# Side-chain edits in a minibinder against a bacterial predicted phosphoribosyltransferase

The target was a predicted phosphoribosyltransferase from bacteria.

Target sequence: MFKDRVDAGKKLAEKLKELEPFENSIILALPRGGVPVAYEVAKILNIPLDVIIVRKLGAPLNEEFAIGSLVEGNPERVILNEDVIRKLGIEKKYLDEVINKERNELHRREELYRKSQNILSTIKNKKVILIDDGVATGYTIKAALTAIREQEPSSIIVALPVAPLDALRELDRLADQVIILETPEPFWAVGAHYKYFNQTSDTEVVKLLNQF

Starting binder sequence: MERLKRELMRAVDEQVQKILDEFGPQYLVELGKMRDVARKQFEEAKTPEELRKRAKLLLAQLEIKEEELEEARQ

The predicted pose of the binder on its target:
């Protein structure tokens, strides 16, 4: 149980110190909630911090049900779950609409958060530490891992305060190392493992990123 | 119309409970959210035809979730 994202980030940094040194490394946070966690890690370990922007593509009538992901980059990467799309009978018109909607939000976040337009073009041969405040289904973090791997970093570490055990198994196949502080059973929502889990604002994200 | 909403909501509740019984309580929050979405979508439907169309789509999402859980167990 973590007090808040600051507490989780400090504890995660202590665990990550066991893997020092971090020469030629970068921390990428999944906004918004991952940024306060990653900020504390970046500060304690003295590693550069940036974000990787990923948007979930939601199913008709239920935006929480993922049918794909959109990852920032040049070009942007659209990752679709073709089996789900076929089983739900999702028409191309709907796909185009949801992709365009999420592309607009992705661009809004890029303009607001981004210090560099090409973060993914800068990570070749670097050790990447990918951080979020927790993982439930892992849909967005798995999409981020795919895009990061494509850029040929020297290694990828996934570091999370909390996730279910089955997410650990999936992430272990996609990353070179996975650090999760707590794998509770039963696992509830990510926020259920924090005492204070307020929504992280755009203003807070920008403020924290500007300190790096 | 209200009878149909109750029948379809019962079908959703039964599917959610089936998945929980088979795969365990760790999915309670996620499946609860899917149930809440269904309740909201059924309340907002204005015709029986719209209601049945929404139910078909949302029950299919539950079925896909069940299939994903079965595959992960293998």
């Amino acid at each position: 149980m973590f007090k808040d994202r600051v507490d989780a980030g400090k504890k995660l940094a202590e665990k990550l110190k066991e893997l020092e040194p971090f020469e030629n490394s970068i921390i990428l946070a999944l906004p918004r909630g991952g940024v306060p966690v990653a900020y504390e890690v970046a500060k304690i370990l003295n590693i550069p911090l940036d974000v990787i922007i990923v948007r979930k593509l939601g199913a008709p009538l239920n935006e929480e049900f993922a049918i794909g992901s959109l990852v920032e980059g040049n070009p942007e990467r659209v990752i679709l779950n073709e089996d789900v799309i076929r089983k739900l009978g999702i028409e191309k018109k709907y796909l185009d609409e949801v992709i365009n909607k999420e592309r607009n939000e992705l661009h809004r976040r890029e303009e607001l958060y981004r210090k560099s337009q090409n973060i993914l073009s800068t990570i070749k041969n670097k050790k990447v530490i990918l951080i979020d405040d927790g993982v439930a289904t892992g849909y967005t973090i798995k999409a981020a891992l795919t895009a990061i791997r494509e850029q040929e970093p020297s290694s990828i570490i996934v570091a999370l305060p909390v996730a279910p055990l089955d997410a650990l198994r999936e992430l272990d196949r996609l990353a070179d190392q996975v650090i999760i502080l707590e794998t509770p059973e039963p696992f509830w929502a990510v926020g259920a493992h924090y005492k204070y889990f307020n929504q992280t604002s755009d203003t807070e994200v920008v403020k924290l990123l500007n300190q790096f | 119309m209200e009878r149909l909403k109750r029948e379809l909501m019962r079908a959703v509740d039964e599917q959610v409970q089936k998945i929980l019984d088979e795969f365990g309580p760790q999915y309670l929050v996620e499946l609860g959210k899917m149930r809440d979405v269904a309740r909201k979508q059924f309340e907002e439907a204005k015709t029986p035809e719209e209601l049945r169309k929404r139910a078909k789509l949302l029950l299919a999402q539950l079925e896909i979730k069940e299939e994903e859980l079965e595959e992960a167990r293998q």

All structures and binding effects described here were computed, and none was measured in an experiment.

## Helices 2 and 3 against target L61, F65 and L88

Round 1 made L58I and A60Q in binder helix 3, and the variant was predicted to bind worse than the starting design, which remained the baseline. Binder L58 had only grazed target L61 and N62, as had A60 at target L88. The variant could not be placed reliably on the target, and those faint contacts did not explain the loss.

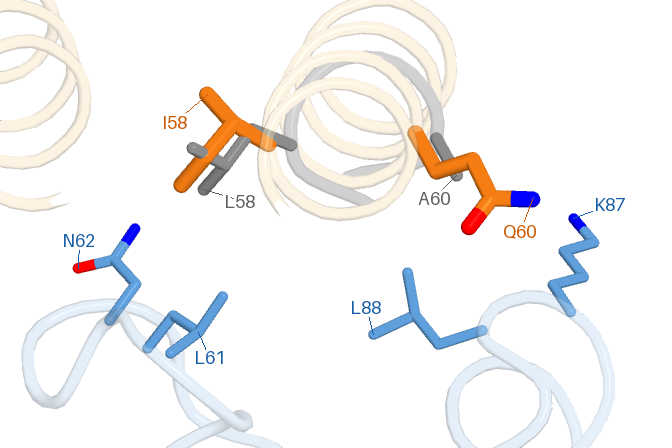
Binder edits A60Q and L58I near target L61, N62, K87 and L88, with old side chains in gray, new ones in orange and target residues in blue. These views use one predicted model apiece and draw its polar contacts as dashes; the text follows the consensus of the predictions, so the two can differ.

Round 2 paired M34S in helix 2 with I64M in helix 3 and was predicted to bind more weakly. Binder S34 traded methionine's packing on target F65 for a hydrogen bond to N62. Binder M64 still met target V84, K87 and L88, but it too left F65. Elsewhere, binder K33 and K65 reached target E64 and F65, while binder Q26 and L57 lost P186 and L88. Poorer nonpolar cover of the F65 ring may have outweighed the gains.

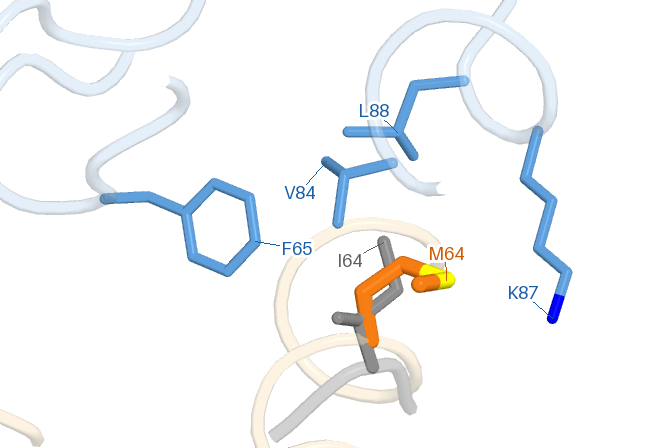
Binder edit I64M beside target F65, V84, K87 and L88.

With M34T, Q61Y and E67F, round 3 was predicted to bind worse. Binder Y61, in helix 3, kept glutamine's hydrogen bond to the target P60 backbone and packed against A59, N62, F65 and L88, but the hydrogen bond to N62 disappeared. The shorter T34 no longer reached target F65, the uncharged F67 gave up the salt bridge to target K87, and binder L57 lost L88. Any of these losses could have contributed.

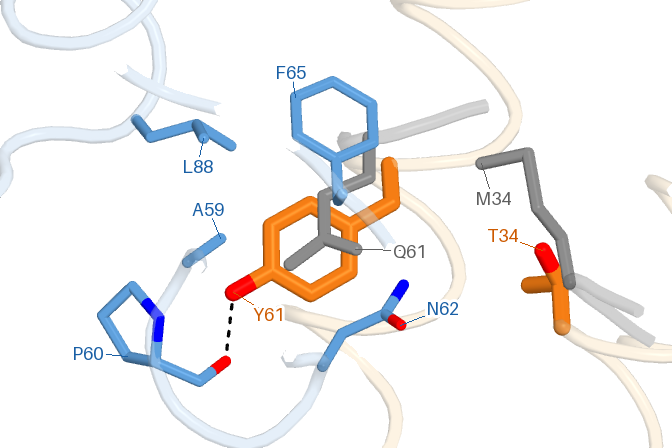
Binder edits Q61Y and M34T with target A59, P60, N62, F65 and L88.

Round 4 combined V37I, L57F and E67P and was predicted to bind far more weakly. In the baseline, binder V37 in helix 2 rested on target N62, while in helix 3 L57 lay against P60, L61 and L88, and E67 paired with K87. No dependable complex emerged for the variant. Proline removes the charge and tends to disrupt helices, making it a plausible cause, though its effect was not isolated.

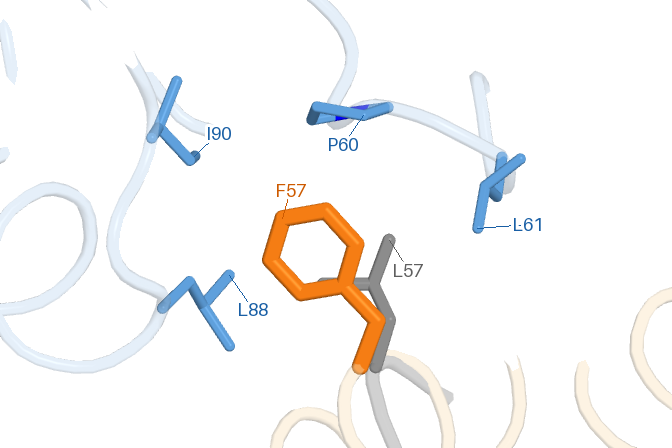
Binder edit L57F among target P60, L61, L88 and I90.

In round 5, R54A and E68L in helix 3 gave a design predicted to bind worse. Binder R54 had leaned on target L61, which alanine scarcely reached, and position 68 stayed at the fringe of target V84. Binder L57 lost target L88, Q26 moved from target P186 to F187, and P25 picked up W188. Reduced packing around L61 and L88 was a possible explanation.

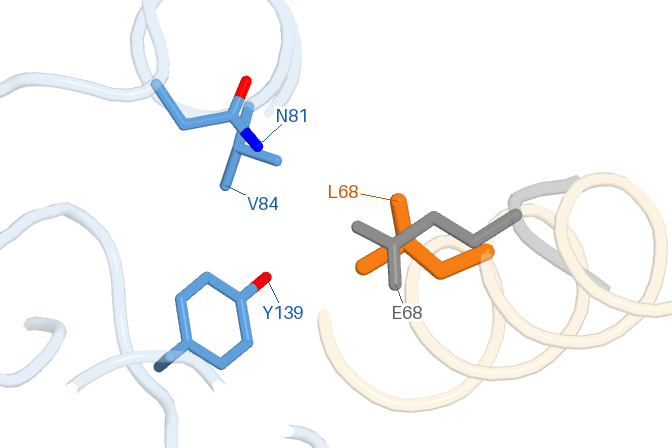
Binder edit E68L near target N81, V84 and Y139.

Round 6 introduced M34L, Q41L and Q61V, and the result was predicted to bind far worse. Binder M34 had covered target F65, Q41 in helix 2 had hydrogen-bonded to the L61 backbone, and Q61 to the P60 backbone and N62. Leucine and valine side chains cannot form such bonds, and valine also has less reach. With no trustworthy bound structure, lost polarity could not be distinguished from poor fit.

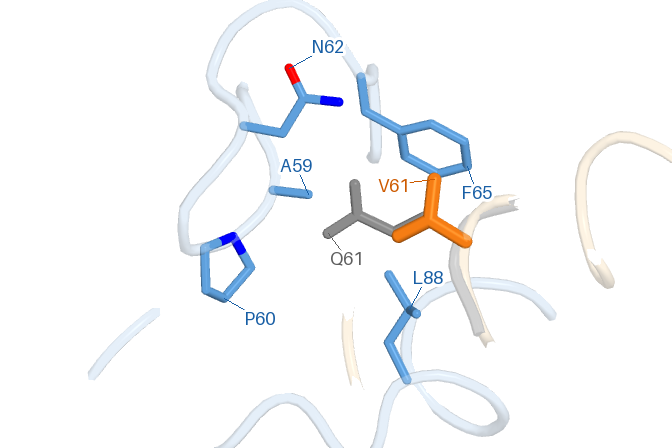
Binder edit Q61V, laid onto the earlier design's pose, with target A59, P60, N62, F65 and L88.

The round 7 design, carrying V37T and I64V, was predicted to bind about as well as the baseline, and neither edit was kept. Threonine, close to valine in shape, still rested on target N62. Binder V64 retained the contacts with target F65, V84, K87 and L88, suggesting that this patch accepted either β-branched side chain.

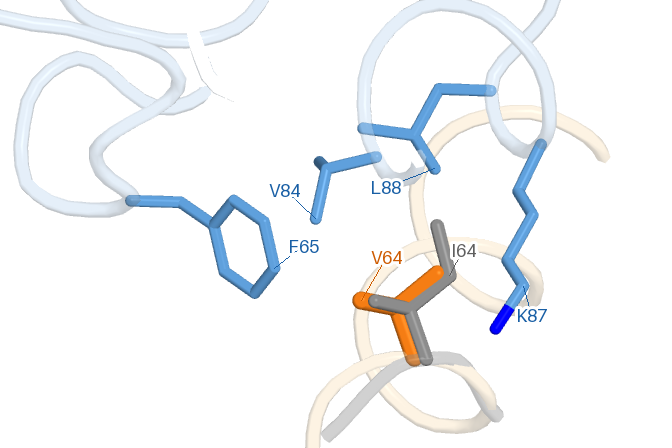
Binder edit I64V against target F65, V84, K87 and L88.

## Around target P60 and L61

Round 8 made Q41M, L57F and E68L and was predicted to bind more weakly. Methionine could not reproduce the hydrogen bond from binder Q41 to the target L61 backbone, and phenylalanine added bulk where L57 had met P60, L61 and L88. Binder E68 had made little contact. The variant's placement was uncertain, so these explanations remained tentative.

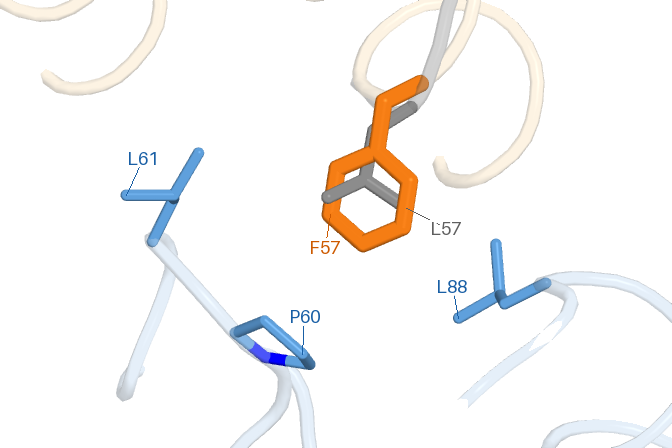
Binder edit L57F beside target P60, L61 and L88.

Y27W and L57H, in round 9, left predicted binding essentially unchanged and were not carried forward. Binder loop position 27 only brushed target D166 with either ring. Binder H57 preserved leucine's packing on target P60, L61 and L88 and added a hydrogen bond to the P60 backbone. The cost of burying a polar ring may have offset that bond.

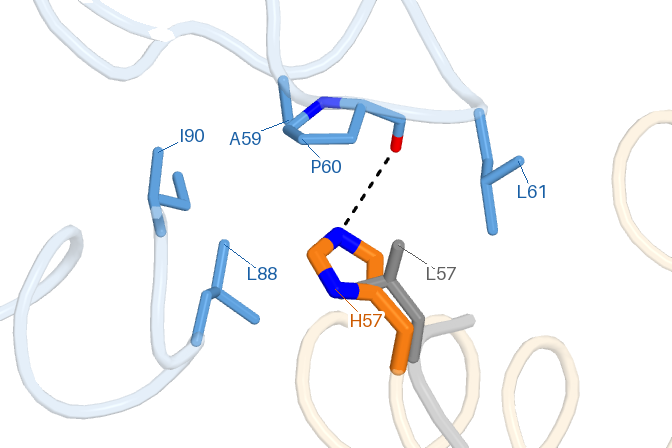
Binder edit L57H with target A59, P60, L61, L88 and I90.

Round 10, with R54D and L57E, was predicted to bind worse than the baseline, which was still the starting design. Binder D54 stayed against target L61, and E57 kept L61 and L88 but lost P60. Binder Q26 gained packing on target W188, and E68 a hydrogen bond to Y139. The new carboxylates were probably ill suited to a nonpolar surface, where they would shed water without finding a countercharge.

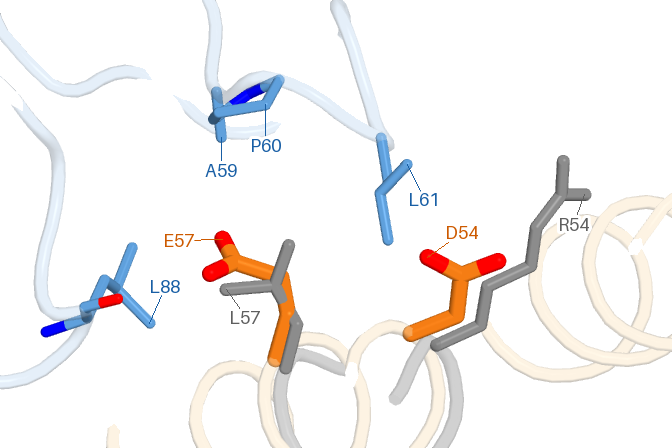
Binder edits L57E and R54D near target A59, P60, L61 and L88.

## Target E64 and W188 and the central interface

Round 11 placed V29Y and K33R in helix 2, and the design was predicted to bind more tightly, becoming the new baseline. Binder V29 had contacted target W188, whereas the larger tyrosine extended across W188 and A189. Binder K33 had lacked a steady partner, but arginine formed a salt bridge with target E64. Both the broader packing and the charge pair plausibly helped, although their shares could not be separated.

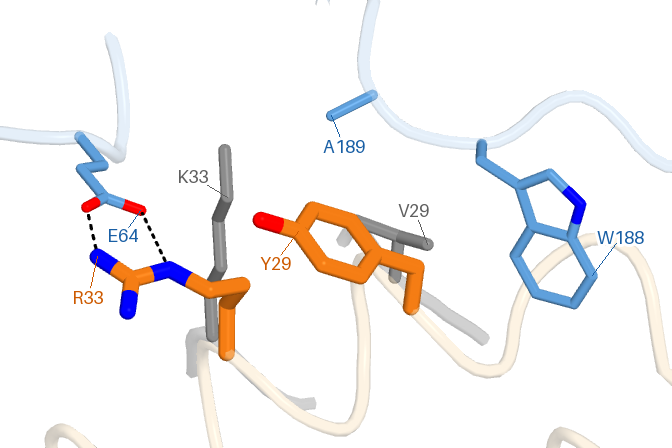
Binder edits V29Y and K33R with target E64, W188 and A189.

Round 12 applied Y29I, Q61I and A72L and was predicted to bind about as tightly as the new baseline, which was retained. Binder I29 held target W188 but not A189. Binder I61 packed against target F65 and L88 without glutamine's hydrogen bonds, and L72, near the end of helix 3, skimmed D166 and E170. Binder M34 also lost F65, and Q41 its bond to the L61 backbone. The contacts did not explain why these losses cost so little.

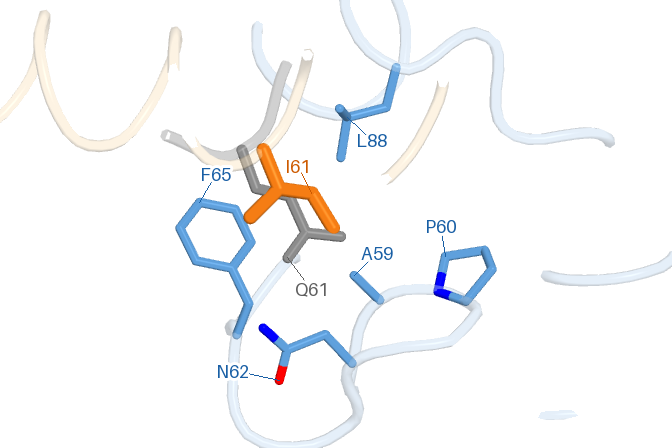
Binder edit Q61I beside target A59, P60, N62, F65 and L88.

In round 13, the combination of L57F, A60I and E68I was predicted to bind worse. Binder F57 met the same target residues as leucine, namely P60, L61 and L88. Binder I60 now pressed on L88, while I68 had no lasting partner. The extra nonpolar bulk thus brought no net benefit, perhaps because it crowded the area around L88.

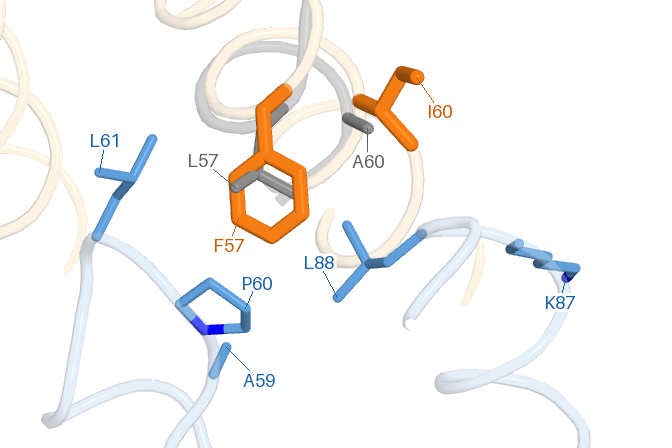
Binder edits L57F and A60I among target A59, P60, L61, K87 and L88.

Round 14 brought together L28S, Y29E and L57V and was predicted to bind far more weakly. Binder L28 and Y29 had both lain against target W188, and the variant had no well-defined bound position. Serine and glutamate would offer the indole little nonpolar surface, and valine might fall short of spanning target P60, L61 and L88.

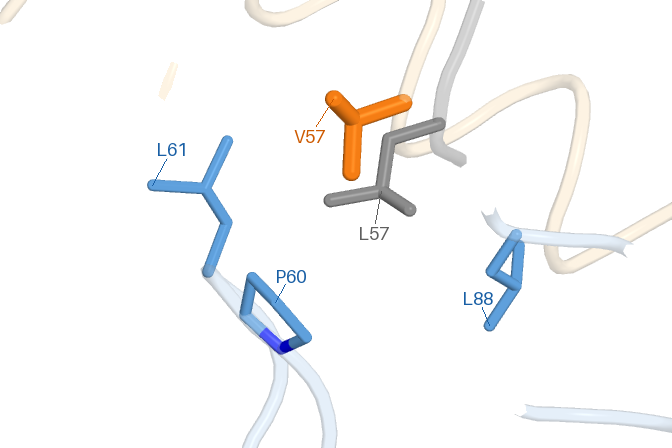
Binder edit L57V next to target P60, L61 and L88.

Y29F, V37F and L57F, in round 15, produced a design predicted to bind far worse. Its docking was unresolved. Binder F29 removed only a hydroxyl from the ring facing target W188 and A189, whereas F37 and F57 added bulk where smaller residues had met the P60–N62 loop. Crowding there was a reasonable but unconfirmed cause.

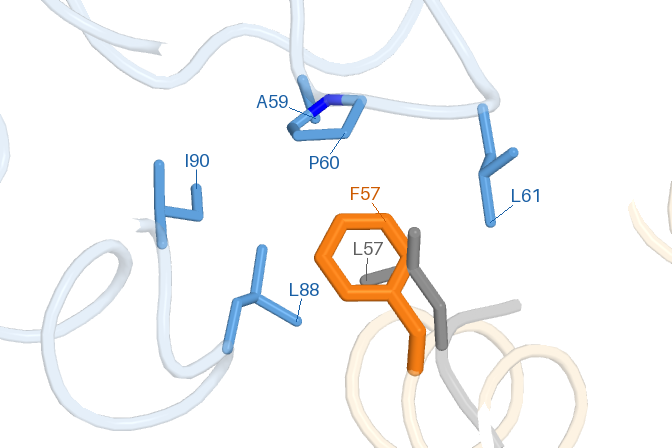
Binder edit L57F with target A59, P60, L61, L88 and I90.

## The target N62 loop and the end of helix 3

Round 16 made Q41N, Q61M and A72L; the design was predicted to bind far more tightly and became the baseline. Binder N41, though shorter, kept both the packing on target L61 and the hydrogen bond to its backbone. Binder M61 gave up glutamine's hydrogen bonds and packed against target N62, F65 and L88. Binder L72 settled on target E170, where alanine had only grazed R169. Flexible, unbranched methionine may have fitted the largely nonpolar site better than tyrosine, valine or isoleucine, but no variant tested it alone.

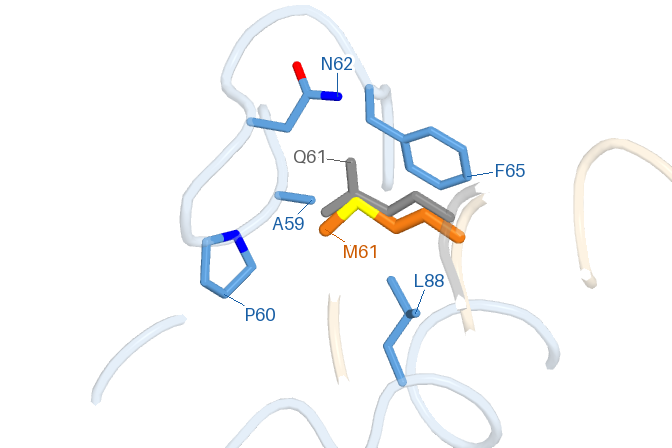
Binder edit Q61M among target A59, P60, N62, F65 and L88.

## The assembled interface

The best design came from round 16 and carried V29Y, K33R, Q41N, Q61M and A72L. It was predicted to bind far better than the starting design, with a confidently modelled interface. Among the unedited residues, binder Y27 now hydrogen-bonded to target D166, and binder L58 packed against L61.

Final binder sequence: MERLKRELMRAVDEQVQKILDEFGPQYLYELGRMRDVARKNFEEAKTPEELRKRAKLLLAMLEIKEEELEELRQ

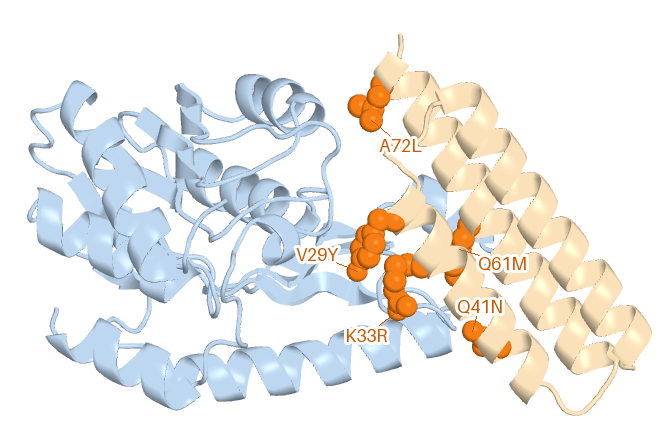
The whole final complex, with the target in pale blue, the binder in pale orange and side chains that differ from the start as orange spheres.

The predictions favored a nonpolar center of moderate bulk over target P60, L61, F65, V84 and L88. On the binder, this meant methionine at 34 and 61, leucine at 57, and isoleucine or valine at 64. Histidine appeared tolerable at 57, as did threonine in place of valine at 37. Around that center, they favored an amide at 41 to bond with the target L61 backbone, R54 against L61, and R33 and E67 opposite target E64 and K87. At the edges, the preferred design placed binder Y29 on target W188 and A189, and L72 on E170.

The predictions disfavored designs with phenylalanine at 57, larger residues at 37, small polar residues at 34, nonpolar residues at 41, acidic residues at 29, 54 or 57, or no glutamate at 67. Because every round changed several residues, these preferences describe combinations more securely than single edits.